# Reading an antibody interface on ClpS

The surface that this antibody Fv covers on ClpS, the ATP-dependent Clp protease adapter protein, is a patchwork. Loops present aromatic rings, prolines and an aspartate, neighbouring strands carry aliphatic side chains and a glutamate, and helices add arginines.

Target sequence: MTRTTVTPRPQAKTRTERPKLYKVILLNDDFTPRDFVVTVLKGVFRMTEGEALGVMLTAHRRGACVVAVYTREVAETKAQQGTSAGQAAGYPLTFTTEREE

Starting design: VH: QVQLVQSGAEVKKPGASVKVSCKASGYTFINWTIHWVRQAPGQGLEWMGRIQPYIGTTKYAPRLQDRVTMTRDTSTSTVYMELSSLRSEDTAVYYCARKKDGSGPFAYWGQGTTVTVSS VL: DVVMTQSPLSLPVTLGQPASISCKSSQSLLYDNGNTALNWFQQRPGQSPRRLIYEVSNRDSGVPDRFSGSGSGTDFTLKISRVEAEDVGVYYCMQRFGTSATFGQGTRLEIK

Predicted structure:
């Protein structure tokens, strides 16, 4: 993304009050089929096939991959939806959340 | 380089428990599932279970699930396997193992920990 | 549970000759997407197991090309085109279909 130039200003408050963002993270588990992971990424996270393949391969290669970033409530809901899709199919597919700094 | 270094040999009596450690280095510890596999003397390999250290989720082999517990300590990059109510048939070499990036499971193996259960 | 059955369990081989090890699963290891959850391991005397082949036919790095894997569905084969002295050990197939892993009983390869 294009970076925005910010004009310096005195800041009396230490922190912003906007909602904190949370990463949804796909964890590799060595059991869930690659195609099923892609299917969930497309269905729950509305990824294109190319995006879903990229995320799946990154998780496969590095053990984990950030899928998306949302507000806390949305991130938790999406992570649970993805994890539940795995459970319904009998796979240990896991999405978790972590606060973005 | 990826390394899995296990704790030393243990001698235990029947009914006791044993806790074997596997310290990981050379990679991002919490990103990778660690499996445990054991091998009784003169026998084949038996998968015991696995732990995903990111949030500590586990899956155990059905034969062992009532006696095995796997935990991790993210501050020391270490996973633990504890086996309770030990029997003589639990005498074995215990291995931790991890997948290699871009490939399937069990590419990296620890050196093994001998646990002997005897009266 | 998926049961993995290896044959033979003992395989005496003359140096330089080919060797073939069969592994059969009690159910198909083929996923809907065409991937197959079958791997091969070697354990030399006194050593930790070493992965040779993952996903049926992919050799791990550093594994000599005299090792090859093949098969599909429920029937899999590990071949060694020319057995060398360093190949002595026990060979295991392993499945990771679903939520658990199981190994075959092992095939002990010996030089006769």
């Amino acid at each position: 993304m294009t970076r925005t130039t910010v004009t310096p200003r005195p800041q009396a408050k230490t922190r912003t009050e906007r909602p904190k963002l949370y990463k949804v993270i796909l964890l590799n588990d060595d059991f869930t089929p690659r195609d099923f992971v892609v299917t969930v990424l497309k269905g729950v996270f509305r990824m294109t096939e190319g995006e879903a393949l990229g995320v799946m391969l990154t998780a496969h290669r590095r053990g984990a991959c950030v899928v998306a970033v949302y507000t806390r409530e949305v991130a938790e809901t999406k992570a649970q939806q993805g994890t539940s899709a795995g459970q319904a199919a009998g796979y240990p597919l896991t999405f978790t959340t972590e606060r973005e700094e | 380089q990826v390394q899995l270094v296990q704790s030393g040999a243990e001698v235990k009596k029947p009914g006791a428990s044993v806790k074997v450690s596997c310290k990981a280095s050379g990679y991002t510890f919490i990103n990778w599932t660690i499996h445990w596999v054991r091998q009784a003397p003169g026998q084949g390999l038996e998968w015991m279970g696995r732990i995903q250290p990111y949030i500590g989720t586990t899956k155990y082999a059905p034969r062992l699930q009532d006696r095995v517990t796997m935990t991790r300590d993210t501050s020391t990059s270490t996973v633990y396997m504890e086996l309770s109510s030990l029997r003589s048939e639990d005498t074995a070499v215990y291995y931790c193992a991890r997948k290699k990036d871009g490939s399937g499971p069990f590419a990296y193996w620890g050196q093994g920990t001998t646990v002997t259960v005897s009266s | 549970d998926v049961v993995m059955t290896q044959s033979p369990l003992s395989l005496p081989v003359t140096l330089g000759q080919p060797a073939s090890i069969s592994c059969k699963s009690s159910q198909s290891l083929l996923y809907d997407n065409g991937n197959t959850a079958l791997n091969w391991f070697q354990q030399r005397p006194g050593q930790s197991p070493r992965r040779l082949i993952y996903e049926v036919s992919n050799r791990d790095s550093g594994v000599p090309d005299r090792f090859s894997g093949s098969g599909s569905g429920t029937d899999f084969t590990l071949k060694i085109s020319r057995v060398e002295a360093e190949d002595v050990g026990v060979y295991y197939c392993m499945q990771r279909f679903g939520t658990s892993a199981t190994f075959g009983q092992g095939t002990r390869l010996e030089i006769k």

Binder residues are marked HC for the heavy chain or LC for the light chain, and unmarked residues belong to the target. Numbering is sequential along each chain and follows no antibody scheme. Every structure and outcome here is a computed prediction, with no measurement of binding behind it.

## Trial 1: HC R50M and LC S100W

Q: What happens with methionine in CDR-H2 and tryptophan in CDR-L3?

A: The variant ranks worse than the start, which remains the running best. HC R50 originally grazes target F31 and P92, and LC S100 grazes F31. The variant cannot be placed reliably, so its contacts offer no explanation, and neither change can be singled out.

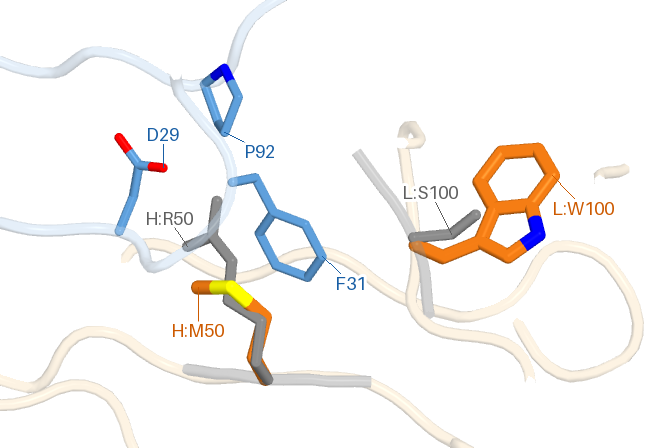
HC R50M and LC S100W laid onto the earlier pose near target D29, F31 and P92, with old side chains gray, new ones orange and target residues blue. Only one of the repeated predictions is pictured each time, with dashes for its possible hydrogen bonds; the text counts only contacts that most of the models share.

## Trial 2: HC Y54R and LC R96N/T99Q

Q: Suppose CDR-H2 gains an arginine while CDR-L3 gains two amides?

A: Predicted affinity rises sharply, and all three changes are carried forward. HC R54 still lies against target I25 and L27, gives up T96, and replaces tyrosine's hydrogen bond to E98 with a salt bridge. LC N96 keeps the hydrogen bond to the D30 backbone. Where threonine rested only on P92, the longer LC Q99 spans G90, Y91 and P92 and bonds to the G90 backbone.

Elsewhere, HC R50 settles onto F31 and P92, HC I55 reaches L27, and HC K99 loses its salt bridge with D30. The new charge pair and glutamine's reach both plausibly help, but the credit cannot be divided.

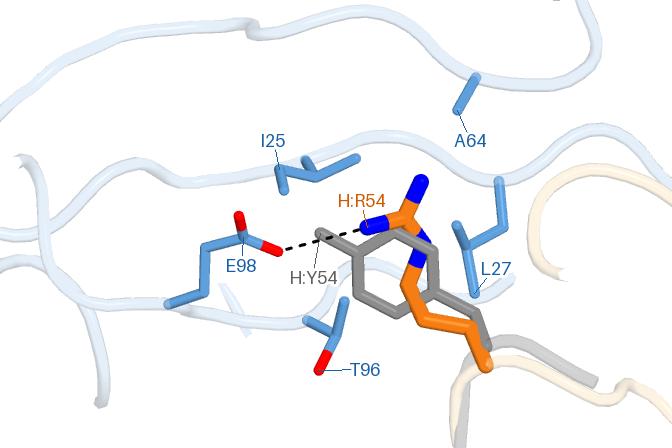
HC Y54R beside target I25, L27, A64, T96 and E98.

## Trial 3: HC Q52F/G102Y

Q: How do aromatic rings fare in CDR-H2 and CDR-H3?

A: They come out far behind the running best in the prediction. HC Q52 had rested on target L27, and the HC G102 backbone had hydrogen-bonded to H60. Either ring might crowd its site, but without a dependable model of the complex that remains a guess.

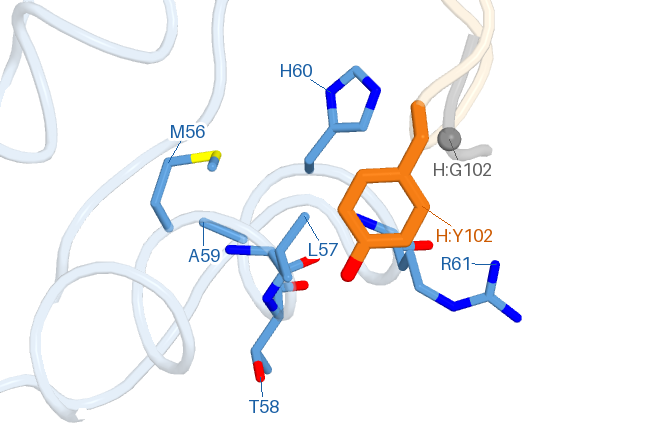
HC G102Y laid onto the earlier pose, beside target M56 through R61.

## Trial 4: HC I55V and LC Q99T

Q: What if we trim isoleucine to valine and restore the CDR-L3 threonine?

A: This pair is predicted to bind much worse. HC V55 retains target L27 and T96, but LC T99 loses the G90 hydrogen bond and the close fit along G90 to P92. HC R50 also slips off F31 and P92, and HC G102 loses its bond to the H60 backbone. The lost glutamine is the likelier cause, although valine may contribute.

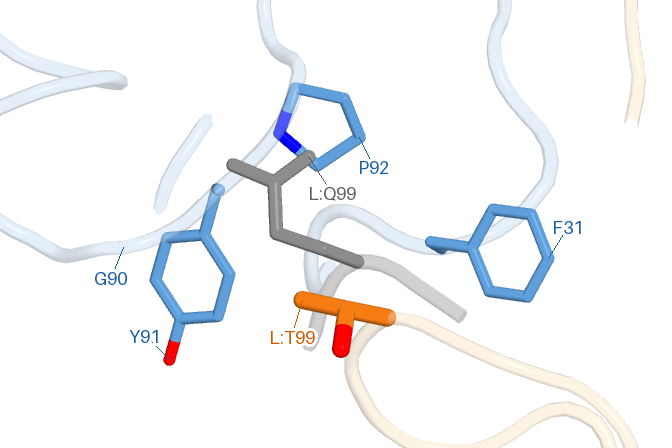
LC Q99T with target F31, G90, Y91 and P92.

## Trial 5: LC N33R/N35D

Q: What follows when two CDR-L1 asparagines take on opposite charges?

A: The design ranks better and becomes the running best. LC R33 lies against target D35, as the asparagine did. LC D35 forms a salt bridge with target R34, which its predecessor only brushed. Each new charge faces its opposite on the helix, which probably explains the joint gain.

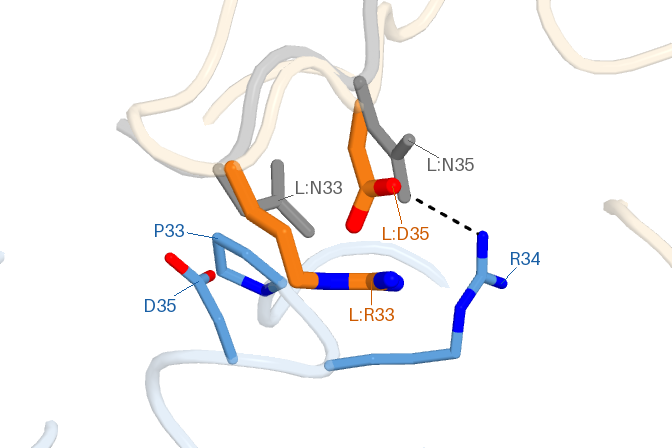
LC N33R/N35D facing target P33, R34 and D35.

## Trial 6: HC R50E

Q: What does reversing this CDR-H2 charge do?

A: Predicted affinity falls steeply. Arginine covered target F31 and P92, whereas glutamate keeps only F31 and brings negative charge close to D30, making repulsion a likely cause. LC Y31 also loses its bond to the F31 backbone. New contacts, including a salt bridge from LC R33 to target E49, do not compensate.

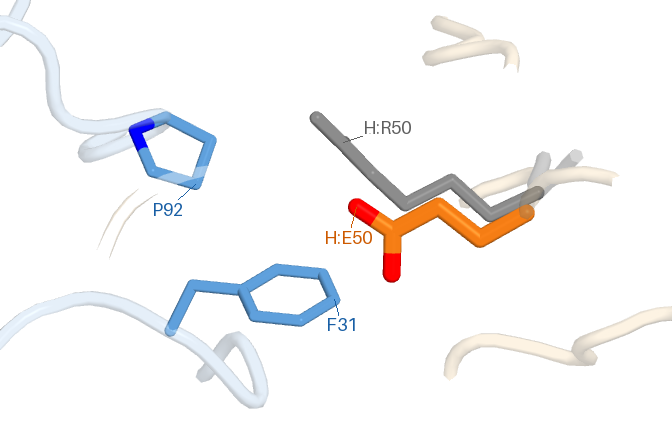
HC R50E next to target F31 and P92.

## Trial 7: HC N31F

Q: And if a CDR-H1 asparagine becomes phenylalanine?

A: It ranks far worse. The ring lies on target G63 and A64 but cannot reproduce asparagine's hydrogen bond to the R62 backbone. CDR-H2 contacts shift too, with HC I55 leaving L27 and T96 for T94. Added nonpolar surface seems a poor exchange for that polar anchor.

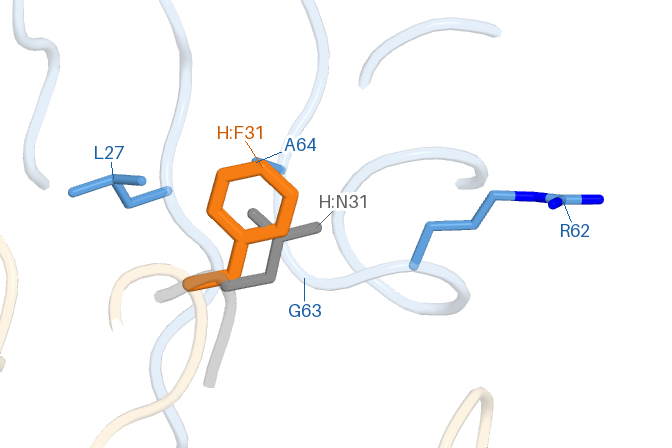
HC N31F among target L27, R62, G63 and A64.

## Trial 8: HC I55L and LC D35T/S100G

Q: How does leucine in CDR-H2 combine with threonine in CDR-L1 and glycine in CDR-L3?

A: Predicted affinity is much lower. HC L55 still meets target L27 and T96, and LC G100 skims F31 as serine did. The neutral LC T35, however, loses the salt bridge with R34, and LC Y31 parts from Y91. The missing charge pair is the clearest suspect, though it is not tested alone.

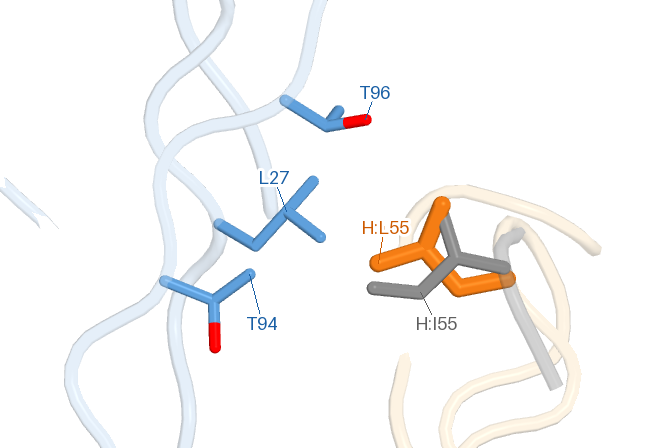
HC I55L with target L27, T94 and T96.

## Trial 9: LC R33Y

Q: What comes of exchanging the CDR-L1 arginine for tyrosine?

A: The ranking is about the same, so arginine stays. Tyrosine keeps the contact with target D35 and adds F36. Positive charge therefore looks optional here, suggesting that LC N35D may have mattered more in trial 5.

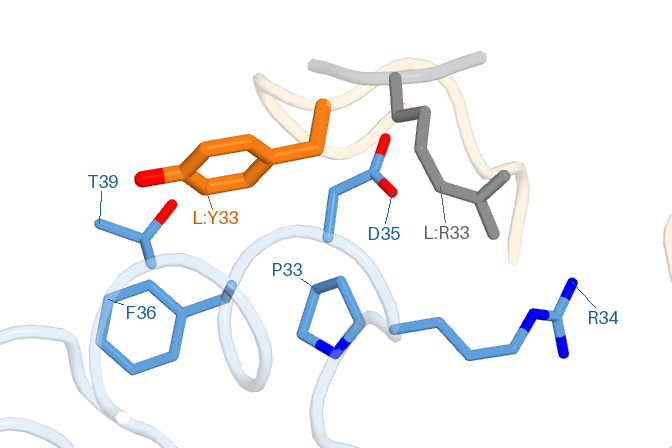
LC R33Y alongside target P33, R34, D35, F36 and T39.

## Trial 10: HC Q52Y

Q: Where does this single tyrosine substitution in CDR-H2 land?

A: It lands far behind in the prediction. Like glutamine, it contacts target L27, but HC R50 loses F31 and P92, and LC Y31 loses its bond to the F31 backbone. Although other contacts form, the larger ring appears to disturb the fit around F31.

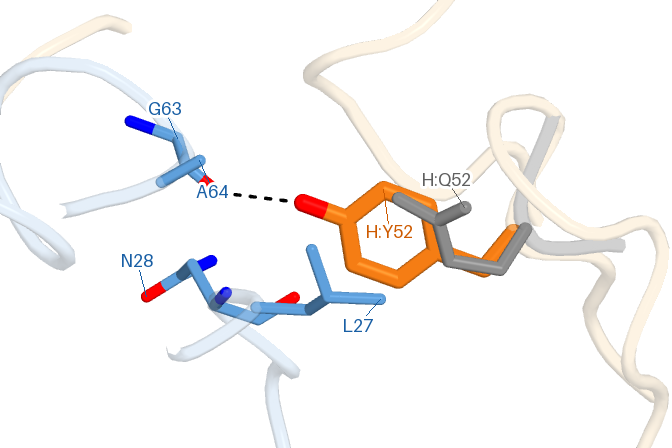
HC Q52Y near target L27, N28, G63 and A64.

## Trial 11: HC R54L/G102F and LC A101L

Q: What about hydrophobic substitutions in CDR-H2, CDR-H3 and CDR-L3 together?

A: The variant is predicted to bind far worse. Beforehand, HC R54 paired with target E98, HC G102 bonded to H60, and LC A101 grazed F31. Leucine cannot form a salt bridge, but the variant's placement is too uncertain to reveal new contacts or assign blame.

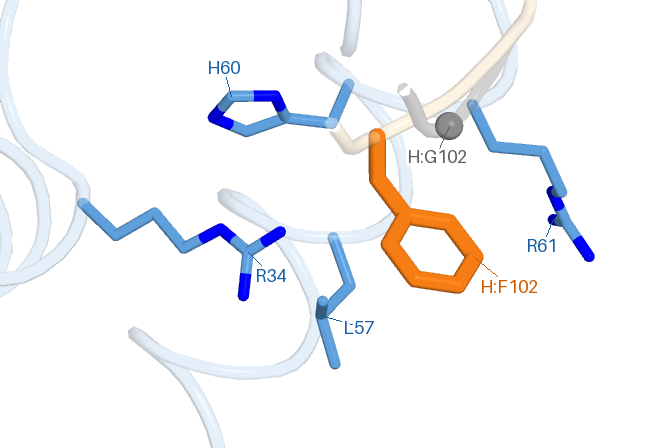
HC G102F with target R34, L57, H60 and R61.

## Trial 12: LC S100T

Q: What is the effect of one extra methyl group in CDR-L3?

A: Predicted affinity is essentially unchanged, and the running best keeps serine. Both side chains only skim target F31, so this modest change probably has little to act on.

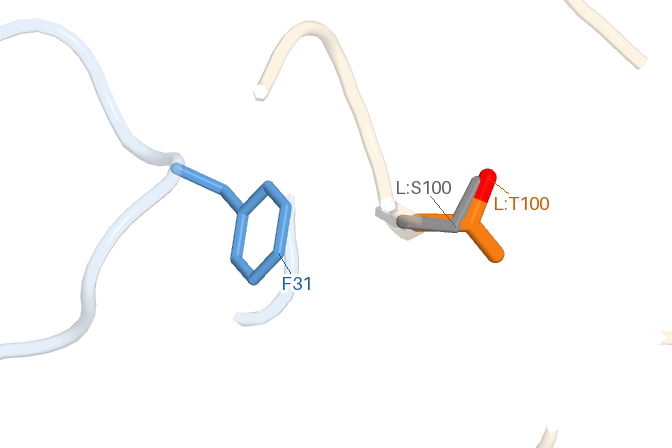
LC S100T beside target F31.

## Trial 13: HC G102W

Q: Suppose this CDR-H3 glycine becomes tryptophan?

A: Predicted affinity falls a long way. Tryptophan presses against target H60 and R61, and its backbone still bonds to the H60 side chain. However, the bond between the two backbones disappears, and HC R50 leaves F31. Every aromatic tried here belongs to a much poorer variant, suggesting a need for glycine's small size or flexibility.

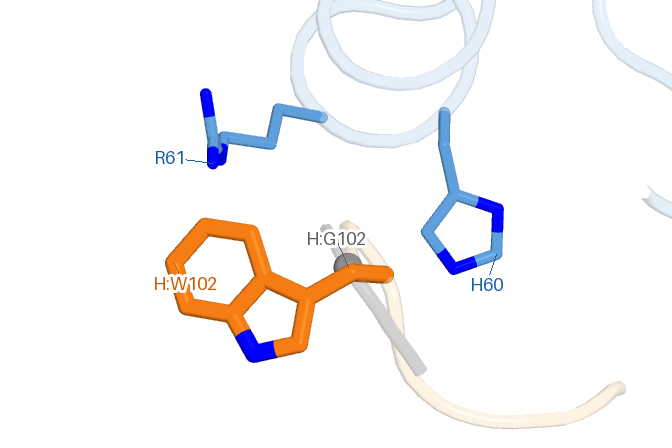
HC G102W next to target H60 and R61.

## Trial 14: LC Y31L

Q: How does leucine compare with tyrosine in CDR-L1?

A: Leucine ranks worse. It keeps target P33 but loses Y91 and the hydrogen bond to the F31 backbone. HC R50 also leaves F31 and P92, and LC Q99 leaves P92. Tyrosine's ring and hydroxyl apparently bridge the two target loops in a way that leucine cannot.

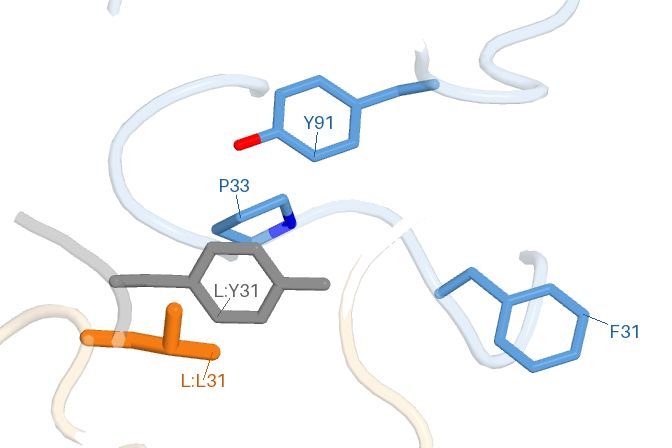
LC Y31L among target F31, P33 and Y91.

## Trial 15: HC D101Y

Q: What if the CDR-H3 aspartate gives way to tyrosine?

A: The design is predicted to bind much worse. Aspartate hardly reached target H60 and R61. Tyrosine leans on R61, while neighbouring HC G102 loses its bond to the H60 backbone. A shifted loop, or the removal of negative charge near arginine, could account for the result.

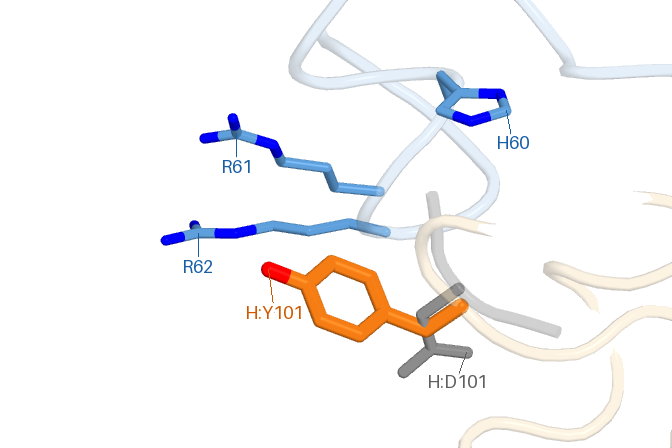
HC D101Y facing target H60, R61 and R62.

## Trial 16: LC G98E

Q: What does glutamate do in place of the CDR-L3 glycine?

A: Predicted affinity is far lower. Glycine sat lightly against target F31 and G90 to P92. Glutamate gains contact with Y91, but HC R50 loses F31 and P92. This largely nonpolar spot probably accommodates a long, charged side chain poorly.

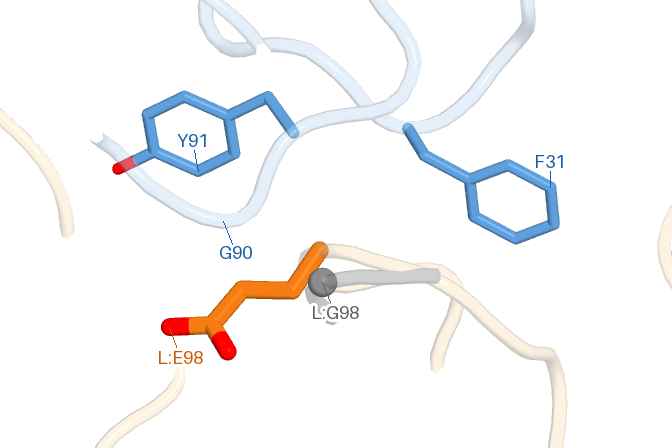
LC G98E near target F31, G90 and Y91.

## Trial 17: HC I55L/D101T

Q: How does the CDR-H2 leucine fare when paired with threonine in CDR-H3?

A: The pair comes out behind in the prediction. HC L55 preserves the contacts with target L27 and T96, and HC T101 rests on R61. As in trial 15, the negative charge goes and HC G102 loses its bond to the H60 backbone. That points toward the lost aspartate without clearing leucine.

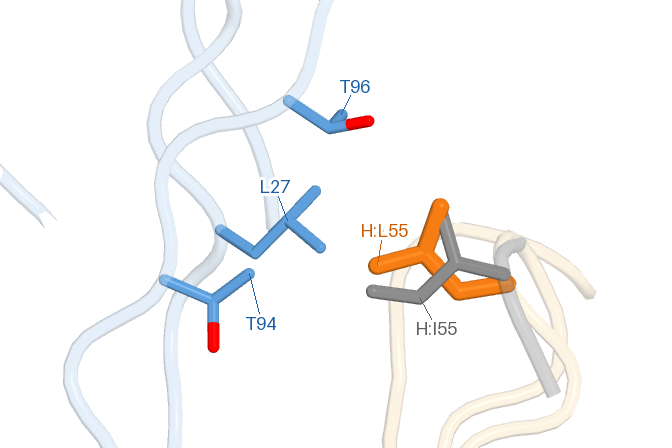
HC I55L beside target L27, T94 and T96.

## Trial 18: HC K99G

Q: What happens when this CDR-H3 lysine loses its whole side chain?

A: Predicted affinity rises, and the change is kept. Lysine lay against target D30 and hydrogen-bonded to H60, while glycine scarcely reaches D30. The HC G102 backbone also releases H60 and bonds to R34 instead. Glycine may let the loop settle more comfortably, though the contacts alone do not explain the gain. Bonding to H60 is evidently dispensable in this arrangement.

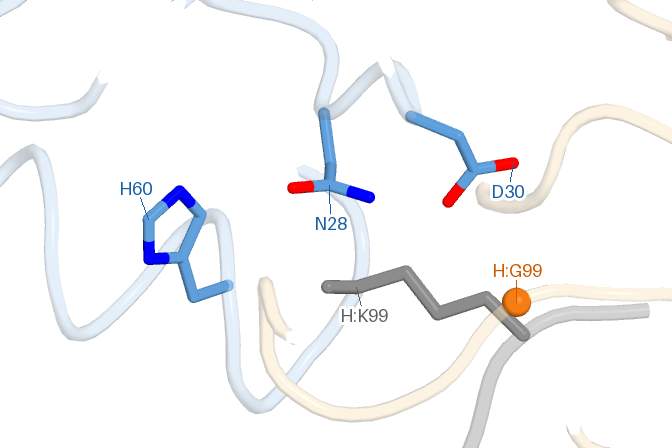
HC K99G with target N28, D30 and H60.

## The final design: HC Y54R/K99G and LC N33R/N35D/R96N/T99Q

The design from trial 18 is the overall best. It is predicted to bind far better than the start, and its interface is modelled with confidence.

Final sequence: VH: QVQLVQSGAEVKKPGASVKVSCKASGYTFINWTIHWVRQAPGQGLEWMGRIQPRIGTTKYAPRLQDRVTMTRDTSTSTVYMELSSLRSEDTAVYYCARGKDGSGPFAYWGQGTTVTVSS VL: DVVMTQSPLSLPVTLGQPASISCKSSQSLLYDRGDTALNWFQQRPGQSPRRLIYEVSNRDSGVPDRFSGSGSGTDFTLKISRVEAEDVGVYYCMQNFGQSATFGQGTRLEIK

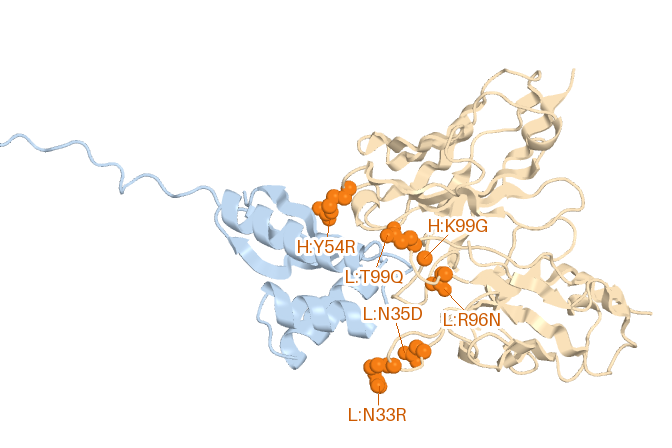
The whole final complex, with the target pale blue, the binder pale orange and side chains that differ from the start as orange spheres.

## What ClpS wants from a binder

The predictions favor surrounding target F31 while hydrogen-bonding to the nearby loops. HC H35 bonds to D30, and LC N96, LC Y31 and LC Q99 bond to the backbones of D30, F31 and G90, respectively. HC R50 covers F31 and P92. A long amide suits LC 99, and tyrosine suits LC 31.

Around this centre, the predictions favor complementary charge: HC R54 opposite E98, and LC E55 and LC D35 near R34, although of those two acids only LC E55 shows a salt bridge in the final model. They also favor a small amide at HC 31 for the R62 backbone. HC W32 lies along R61 to G63, and HC Q52 and HC I55 cover L27. In CDR-H3, glycine is preferred at HC 99 and HC 102, and aspartate at HC 101. LC 33 tolerates tyrosine, and LC 100 tolerates threonine.

The predictions argue against acids at HC 50 or LC 98, and against aromatic rings at HC 31, HC 52, HC 101 or HC 102. On this surface, well-placed polar groups and room for the loops are expected to serve better than added bulk.